Q: What surface of the target does the binder cover?

A: The target is a bacterial CBS domain-containing protein, and the binder, an antibody Fv, covers a loop bearing proline and methionine, a charged helix, and a stretch with exposed leucines and a tyrosine. Every structure and outcome here is computed, not measured.

Q: The target sequence is: MLVENVMTPKEKLIVISPMSTVREALKLMKEHKVRSVIVDKNTEDGAYGLLTFKNILQSIVAEDGDIDLLNVYDIATTPAFSVSAKLDVKYAAKMMVQNSIKRLLVIDNNELYGILTMTDIIGILMDSVE

The starting Fv is: VH: QVQLQQSDAELVKPGASVKISCKASGYKSTKFFIHWVKQKPEQGLEWIGYIIPADGGKKYNEKFKGKATLTADKSSSTAYMQLNSLTSEDSAVYFCKMSPGHYWGQGTTLTVSS VL: DIVMTQSQKFMSTSLGNRVSVTCKASQNIVFGLAWFQQKPGQSPKTLIYSADKRFSGVPDRFTGSGSGTDFTLTINNVQSEDLAEYFCQQDFTTSLTFGGGTKLEIK

This is the structural model for those sequences.
């Protein structure tokens, strides 16, 4: 089973500019009821980032960051952990466990295709049990 | 307080090159963007490009590729813009601008004259 | 590229009046818009960012409104020091673009 068969496709994801402020990111996360947003590449050769509630909790709440004076590029995980759309899901799961991460971007040829989560993979396993 | 300090005005001959600096201070974040903006007298503002001093990430307005070269020294939080093959069309005030926070440098006047 | 249009190049007003400067984006930029003031011989000064957020130290008589494609800077109770040029800028993308500017005269 391939990552592309399990992932949440790009069309359902929120992608924001790396220059967006943390305030702007929070507004979009609240509006769309999402816990993470994809940070777009800052150059054609750059890497996608991932901004999560964990990044915001650390930088804003724990470290008293100013949501108007921090851009998402500064606090997001860049590069985000990623896998190929053609990878077997079991290897993606191993990567998640080894690195203690819940989300992987799905990227081929520096192009975003989607996101794979632990919930996506576990959902398949849960669907297989009778 | 955040400050962007630019280098002094330059008077140069056509065909020469010039390097303008913009030093950022008073900023807590390390991954800020320094944009460069051109303004000719009685004209609007024109975006040249940006550089991120922390990692050297950069982007150019297509119009300025080959004219401008952006570099940075991350240890001093200083961005540089080199303008090549100068003509009278390059005579302008050049500003640096920070993102986030929308702080502006004081401007560097470039005069290209024989 | 995202084109920013300020259709009013010049405006005249009197002290104490209200004035509105408009800016239109060629595509939806959500709230990725800033307003700047520039006086002759000076660098721009930030007034408004994120469409409606006032920059630190800016008097509350300056307000920003709008989203999407149509944005307005409103100056209430115009003061003599408001003699300046005002321009908008989108930062919805990393490739900044600027409006052509609106010069405010005070009679």
């Amino acid at each position: 089973m391939l990552v592309e068969n399990v992932m949440t496709p790009k069309e359902k994801l929120i992608v924001i500019s790396p220059m967006s402020t943390v305030r702007e990111a929070l507004k979009l996360m609240k509006e769309h009821k999402v816990r993470s947003v994809i940070v777009d590449k800052n150059t054609e050769d750059g890497a996608y980032g991932l901004l999560t509630f964990k990044n915001i909790l650390q930088s804003i709440v724990a470290e008293d960051g100013d949501i108007d004076l921090l851009n998402v590029y500064d606090i997001a995980t860049t590069p985000a952990f990623s896998v190929s759309a053609k990878l077997d899901v079991k290897y993606a799961a191993k990567m998640m466990v080894q690195n203690s991460i819940k989300r992987l971007l799905v990227i081929d040829n520096n192009e975003l295709y989607g996101i794979l989560t632990m919930t996506d993979i576990i959902g398949i396993l849960m669907d297989s049990v009778e | 307080q955040v400050q962007l300090q630019q280098s002094d005005a330059e008077l140069v001959k056509p065909g020469a090159s010039v390097k303008i600096s913009c030093k950022a201070s008073g900023y807590k974040s390390t991954k800020f963007f320094i944009h460069w903006v051109k303004q000719k007298p009685e004209q609007g503002l024109e975006w040249i490009g940006y550089i991120i001093p922390a990692d050297g990430g950069k982007k150019y307005n297509e119009k300025f590729k080959g004219k401008a070269t952006l570099t940075a020294d991350k240890s001093s939080s200083t961005a540089y813009m080199q303008l090549n093959s100068l003509t009278s069309e390059d005579s302008a005030v050049y500003f640096c601008k920070m993102s986030p926070g929308h702080y502006w440098g004081q401007g560097t006047t470039l005069t290209v004259s024989s | 590229d995202i084109v920013m249009t300020q259709s009013q190049k010049f405006m005249s007003t009197s002290l104490g009046n209200r004035v509105s400067v408009t800016c239109k984006a060629s595509q939806n930029i959500v709230f990725g818009l800033a307003w700047f003031q520039q006086k002759p011989g000076q660098s721009p000064k930030t007034l408004i960012y994120s469409a409606d957020k006032r920059f630190s130290g800016v008097p509350d008589r300056f307000t920003g409104s709008g989203s999407g494609t149509d944005f307005t800077l409103t100056i209430n109770n115009v003061q003599s020091e408001d003699l300046a040029e005002y321009f908008c800028q989108q930062d919805f993308t990393t490739s900044l673009t600027f409006g052509g500017g609106t010069k405010l005269e005070i009679k």

H: and L: mark the binder's heavy and light chains, each numbered sequentially; target residues have no prefix.

H:I52 rests against Y73, and L:F31 against E24 and K27. Is the interaction likely to be reinforced by H:I52L with L:F31L?

A: No, it is predicted to be undermined. The leucines keep Y73 and K27, but L:L31 loses E24, and L:Y49 loses its hydrogen bond to D68. Leucine may cover the helix less well than a ring, though neither swap is isolated.

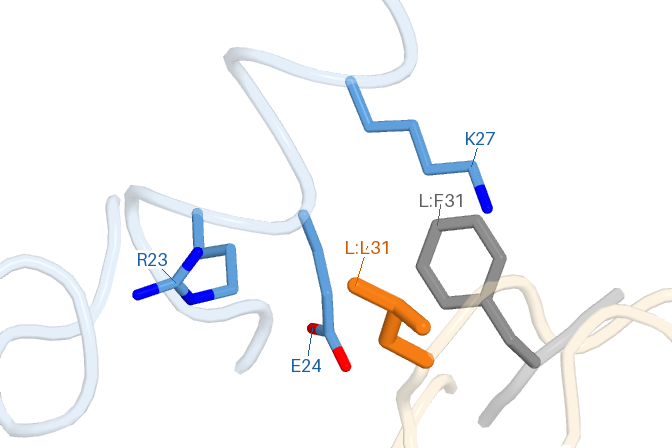
L:F31L beside R23, E24 and K27, with the old side chain gray, the new one orange and target residues blue. Dashes in these pictures mark polar contacts in a single prediction; the discussion ignores those that don't recur across predictions.

Q: H:I52 meets Y73, while H:Y103 grazes L69. What is the net effect of H:I52V with H:Y103R?

A: No net effect is predicted. Valine only brushes N42 and Y73, and arginine finds no steady partner, suggesting that neither original contact is decisive.

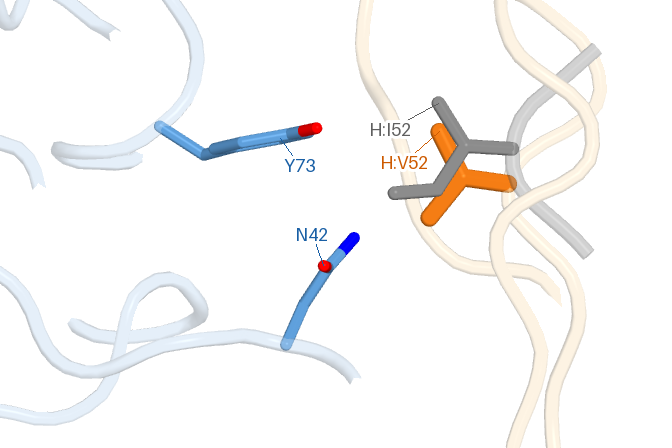
H:I52V beside N42 and Y73.

Q: H:F33, in CDR-H1, lies among P18, M19, N42, N71 and Y73; L:F31 covers E24 and K27. Could H:F33H with L:F31H weaken the interaction?

A: Yes, a large weakening is predicted. No reliable bound arrangement emerges, so contacts cannot explain it. Histidine may be too polar at one or both sites.

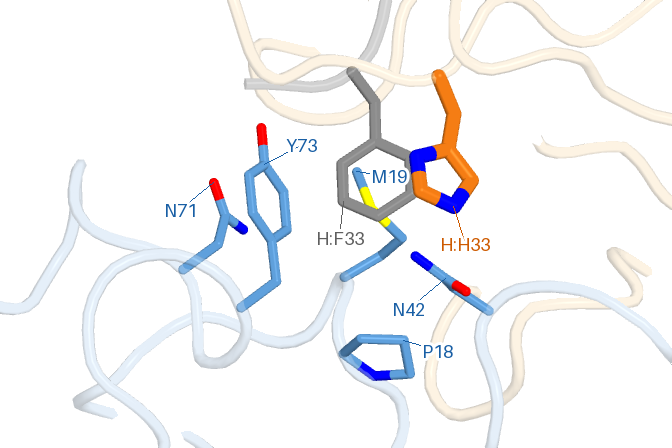
H:F33H among P18, M19, N42, N71 and Y73.

Q: H:K58 skims T43, and H:G101 skims D68 and L69. Is the H:K58R, H:G101R design likely to gain or lose affinity?

A: It is expected to lose a great deal. H:R101 leans on L69, while H:P100 loses that contact. Replacing glycine with a bulky, charged residue may distort CDR-H3, though the swaps are not separated.

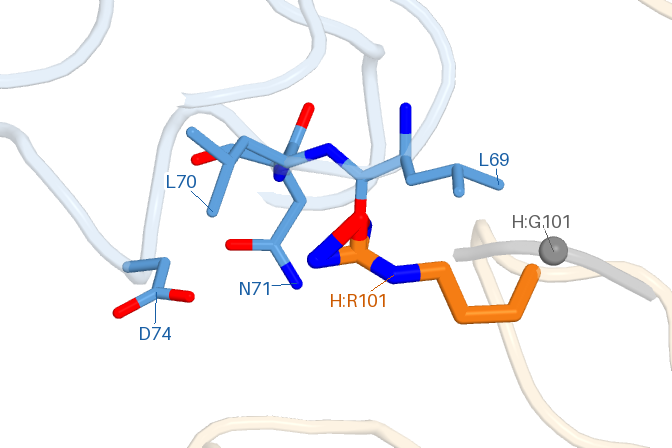
H:G101R near L69, L70, N71 and D74.

Q: L:D91, in CDR-L3, hardly reaches M19. Is L:D91N likely to reinforce the interaction?

A: No, predicted binding is left as is. Asparagine brushes S17, M19 and E24, and L:L96 meets M19. Removing the charge alone seems insufficient.

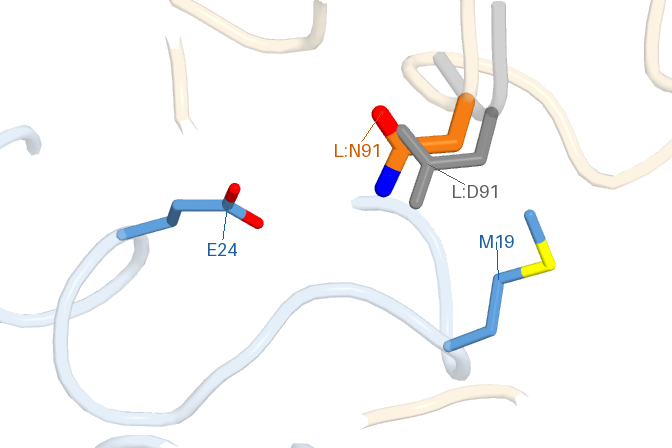
L:D91N beside M19 and E24.

Q: H:S99, in CDR-H3, grazes M19 and N71; L:F55 has no lasting contact. What is the net effect of H:S99N with L:F55H?

A: A predicted net gain, making this design the incumbent. H:N99 settles against M19, while L:H55 stays out of contact. Asparagine's longer reach plausibly helps, but either swap could contribute.

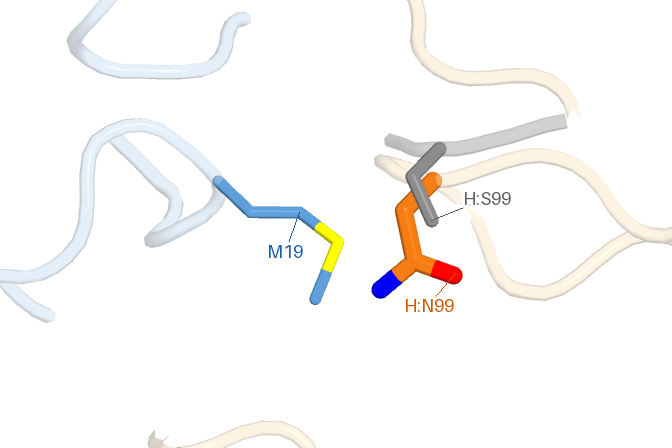
H:S99N beside M19.

Q: H:F33 now touches P18, M19 and Y73, and L:D91 sits near the similarly charged E24. Could H:F33W with L:D91S weaken the interaction?

A: Yes, modelled binding weakens. Tryptophan keeps those partners and adds N42, and serine skims S17 and M19, but H:K31 loses Y73 and its backbone hydrogen bond to N71. The larger ring may displace its own loop.

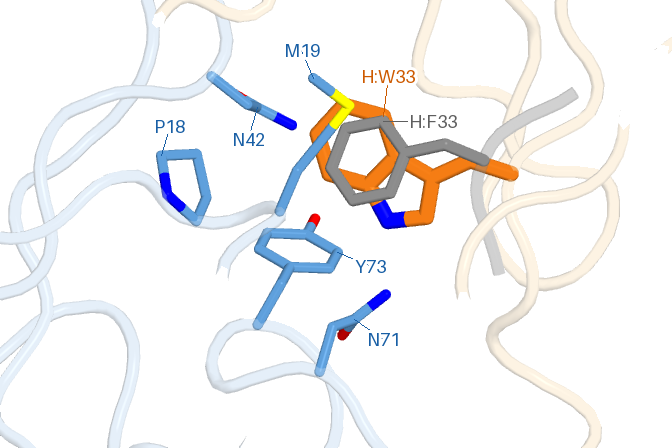
H:F33W among P18, M19, N42, N71 and Y73.

Q: L:D91 remains near E24, and L:F92 brushes S17. Would L:D91G with L:F92Y gain or lose affinity?

A: Likely neither; predicted affinity holds. Glycine scarcely reaches S17 and M19, and tyrosine only brushes S17. Again, removing the acid without adding close contact appears to achieve little.

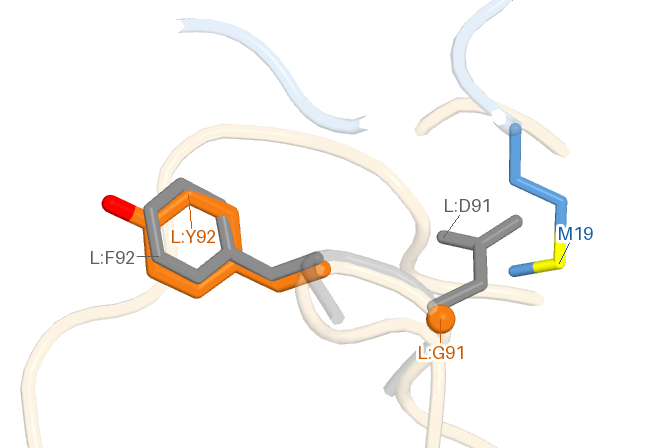
L:D91G and L:F92Y near M19.

Q: L:G32, in CDR-L1, has no steady partner. Is the interaction likely to be reinforced by L:G32F?

A: Yes, it is predicted to be reinforced, and the swap joins the incumbent. The ring lies against I16 and E24, and L:L96 meets M19. Phenylalanine probably fills space that glycine leaves empty, burying nonpolar surface.

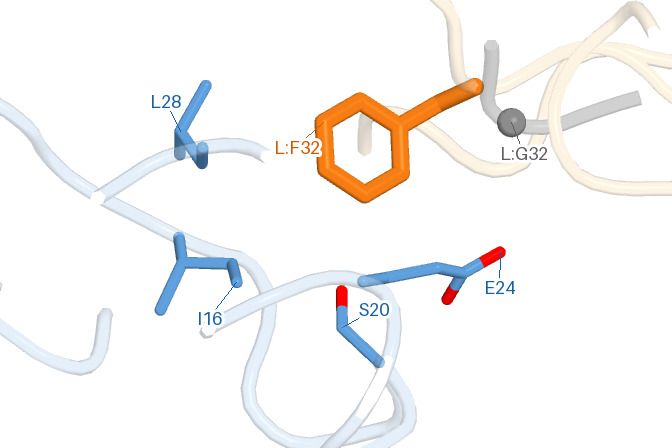
L:G32F beside I16, S20, E24 and L28.

Q: H:F33 contacts P18, M19 and Y73, and the framework residue L:Y49 hydrogen-bonds to D68. What is the net effect of H:F33M with L:Y49R?

A: A large net loss in computed binding. Methionine loses P18, and arginine only grazes D68 despite their opposite charges. A flexible chain may replace a flat ring poorly, though the lost hydrogen bond could also matter.

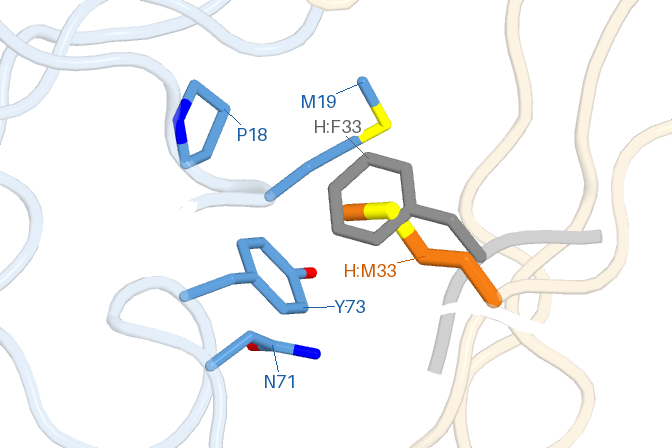
H:F33M among P18, M19, N71 and Y73.

Q: H:D55 hydrogen-bonds to Y73, and L:D52 forms a salt bridge with K27. Could H:D55S with L:D52S weaken the interaction?

A: Yes, it is expected to. Each serine retains only a glancing contact with that partner. Short, neutral serine seems unable to replace the carboxylates, but which loss matters more is unresolved.

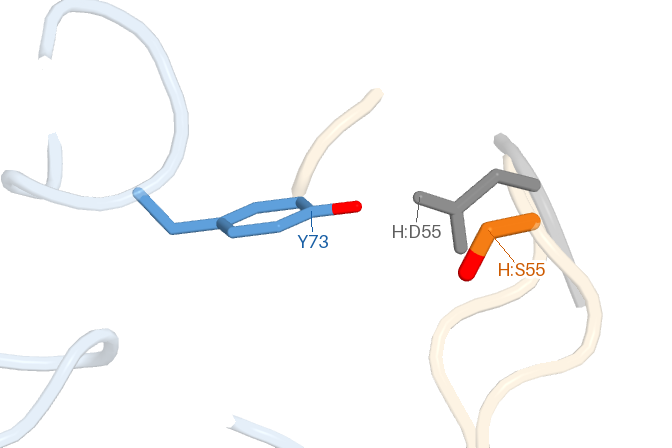
H:D55S beside Y73.

Q: H:S29 hydrogen-bonds to D74, while L:D91 touches M19 and remains near E24. Is H:S29Y with L:D91Y likely to gain or lose affinity?

A: A gain is predicted, and both swaps enter the incumbent. H:Y29 lies along D66, L69 and L70 and hydrogen-bonds to the D66 backbone. L:Y91 contacts M19 and E24, replacing likely repulsion with a hydrogen bond to E24. Together, these rings and hydroxyls apparently outweigh losing the L:Y49 bond to D68 and the L:D52 salt bridge.

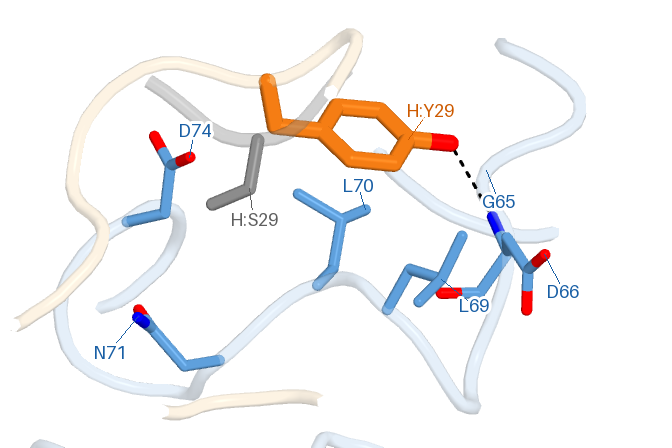
H:S29Y near D66, L69, L70 and D74.

Q: H:F33 still meets P18, M19 and Y73; L:T93 skims S17 and M19. Is H:F33D with L:T93S likely to reinforce the interaction?

A: No, predicted binding is severely undermined. Aspartate keeps only M19, serine skims S17, and H:H35 and H:N99 both lose M19. Burying a charge in this nonpolar patch is probably costly.

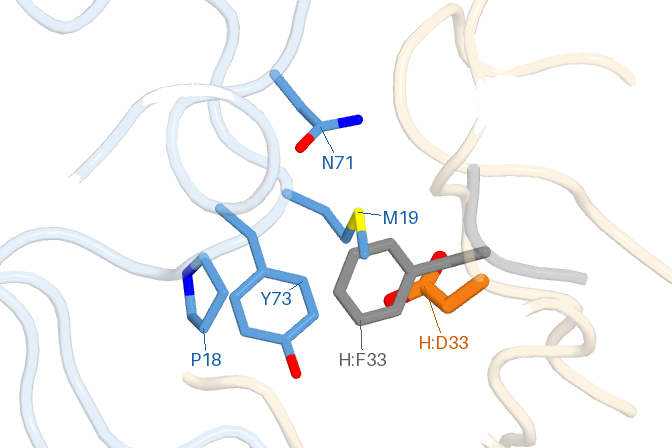
H:F33D among P18, M19, N71 and Y73.

Q: H:Y29 covers D66, L69 and L70, and L:F32 covers I16, E24 and L28. What is the net effect of H:Y29S with L:F32L?

A: A predicted net loss. Serine regains its bond to D74 but gives up the tyrosine's contacts, and leucine keeps only E24. Both smaller side chains cover less target, so either may be responsible.

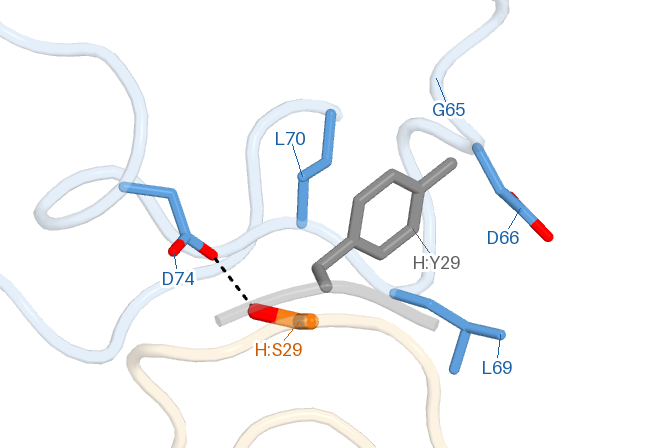
H:Y29S near D66, L69, L70 and D74.

Q: L:F31 rests on E24, K27 and L28. Could L:F31Y weaken the interaction?

A: Unlikely; modelled binding stays similar. Tyrosine keeps those contacts and adds hydrogen bonds to the backbone of E24 and L28. These may merely repay the cost of taking the hydroxyl out of water.

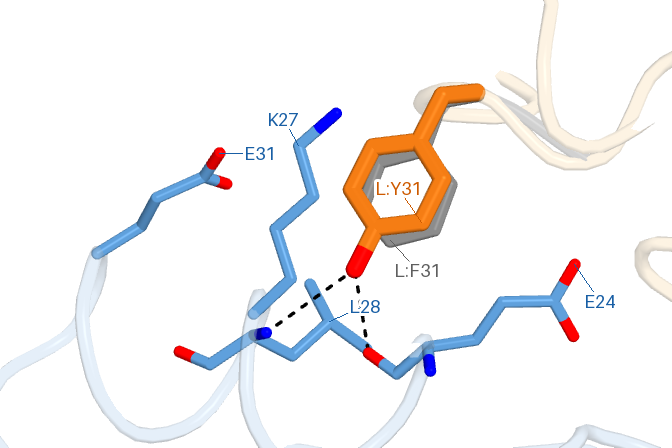
L:F31Y beside E24, K27, L28 and E31.

Q: H:F32 only grazes N71. Would H:F32L gain or lose affinity?

A: Likely neither; affinity is expected to hold. Leucine also grazes N71, suggesting that this ring contributes little to the interface.

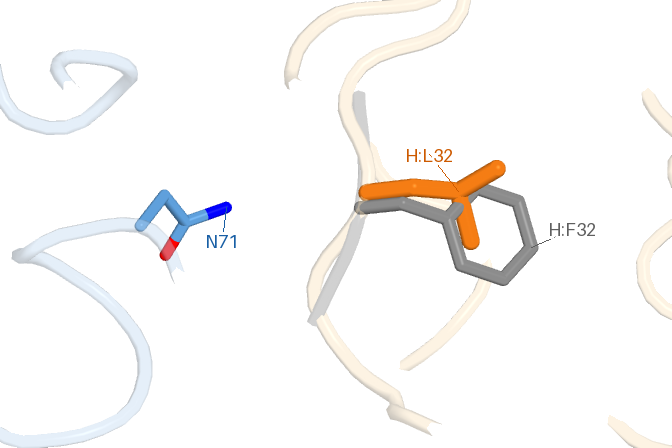
H:F32L beside N71.

Q: H:K58 brushes T43, and H:Y103 brushes L69. Is the interaction likely to be reinforced by H:K58E with H:Y103F?

A: No, the prediction leaves it as is. Glutamate still only brushes T43, phenylalanine settles against L69, and hydrogen bonds appear from H:T30 to D74 and L:Y49 to D68. The contacts do not explain why no gain follows.

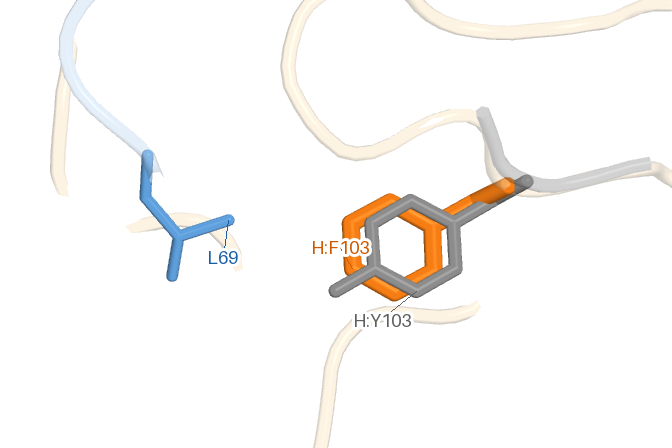
H:Y103F beside L69.

Q: Which design is best overall?

A: The incumbent carrying H:S29Y, H:S99N, L:G32F, L:F55H and L:D91Y. It is predicted to bind far better than the start, with a confidently modelled interface.

Its sequence is: VH: QVQLQQSDAELVKPGASVKISCKASGYKYTKFFIHWVKQKPEQGLEWIGYIIPADGGKKYNEKFKGKATLTADKSSSTAYMQLNSLTSEDSAVYFCKMNPGHYWGQGTTLTVSS VL: DIVMTQSQKFMSTSLGNRVSVTCKASQNIVFFLAWFQQKPGQSPKTLIYSADKRHSGVPDRFTGSGSGTDFTLTINNVQSEDLAEYFCQQYFTTSLTFGGGTKLEIK

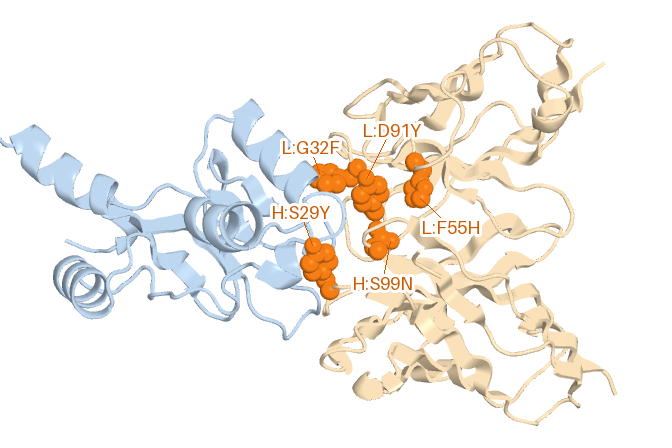
The final complex, with the target pale blue, the binder pale orange and side chains differing from the start as orange spheres.

Q: What does this target want from a binder?

A: The predictions favor close, uncharged packing around P18, M19 and Y73, centred on phenylalanine at H:33, with H:H35 and H:N99 against M19 and H:D55 bonding to Y73. Every design replacing that phenylalanine, whether with a larger, flexible, polar or charged residue, fares worse, although each includes a second swap.

Along the helix bearing E24, K27 and L28, they favor rings: phenylalanine or tyrosine at L:31, and phenylalanine at L:32, the only gain traced to a single swap. Tyrosines at L:91 and H:29 are favored as a pair, combining packing with hydrogen bonds to E24 and the D66 backbone.

They argue against shrinking these rings, trading both H:D55 and L:D52 for serine, and probably arginine at H:101. Simply neutralizing L:D91, or altering marginal positions such as H:32 and H:103, is expected to change little.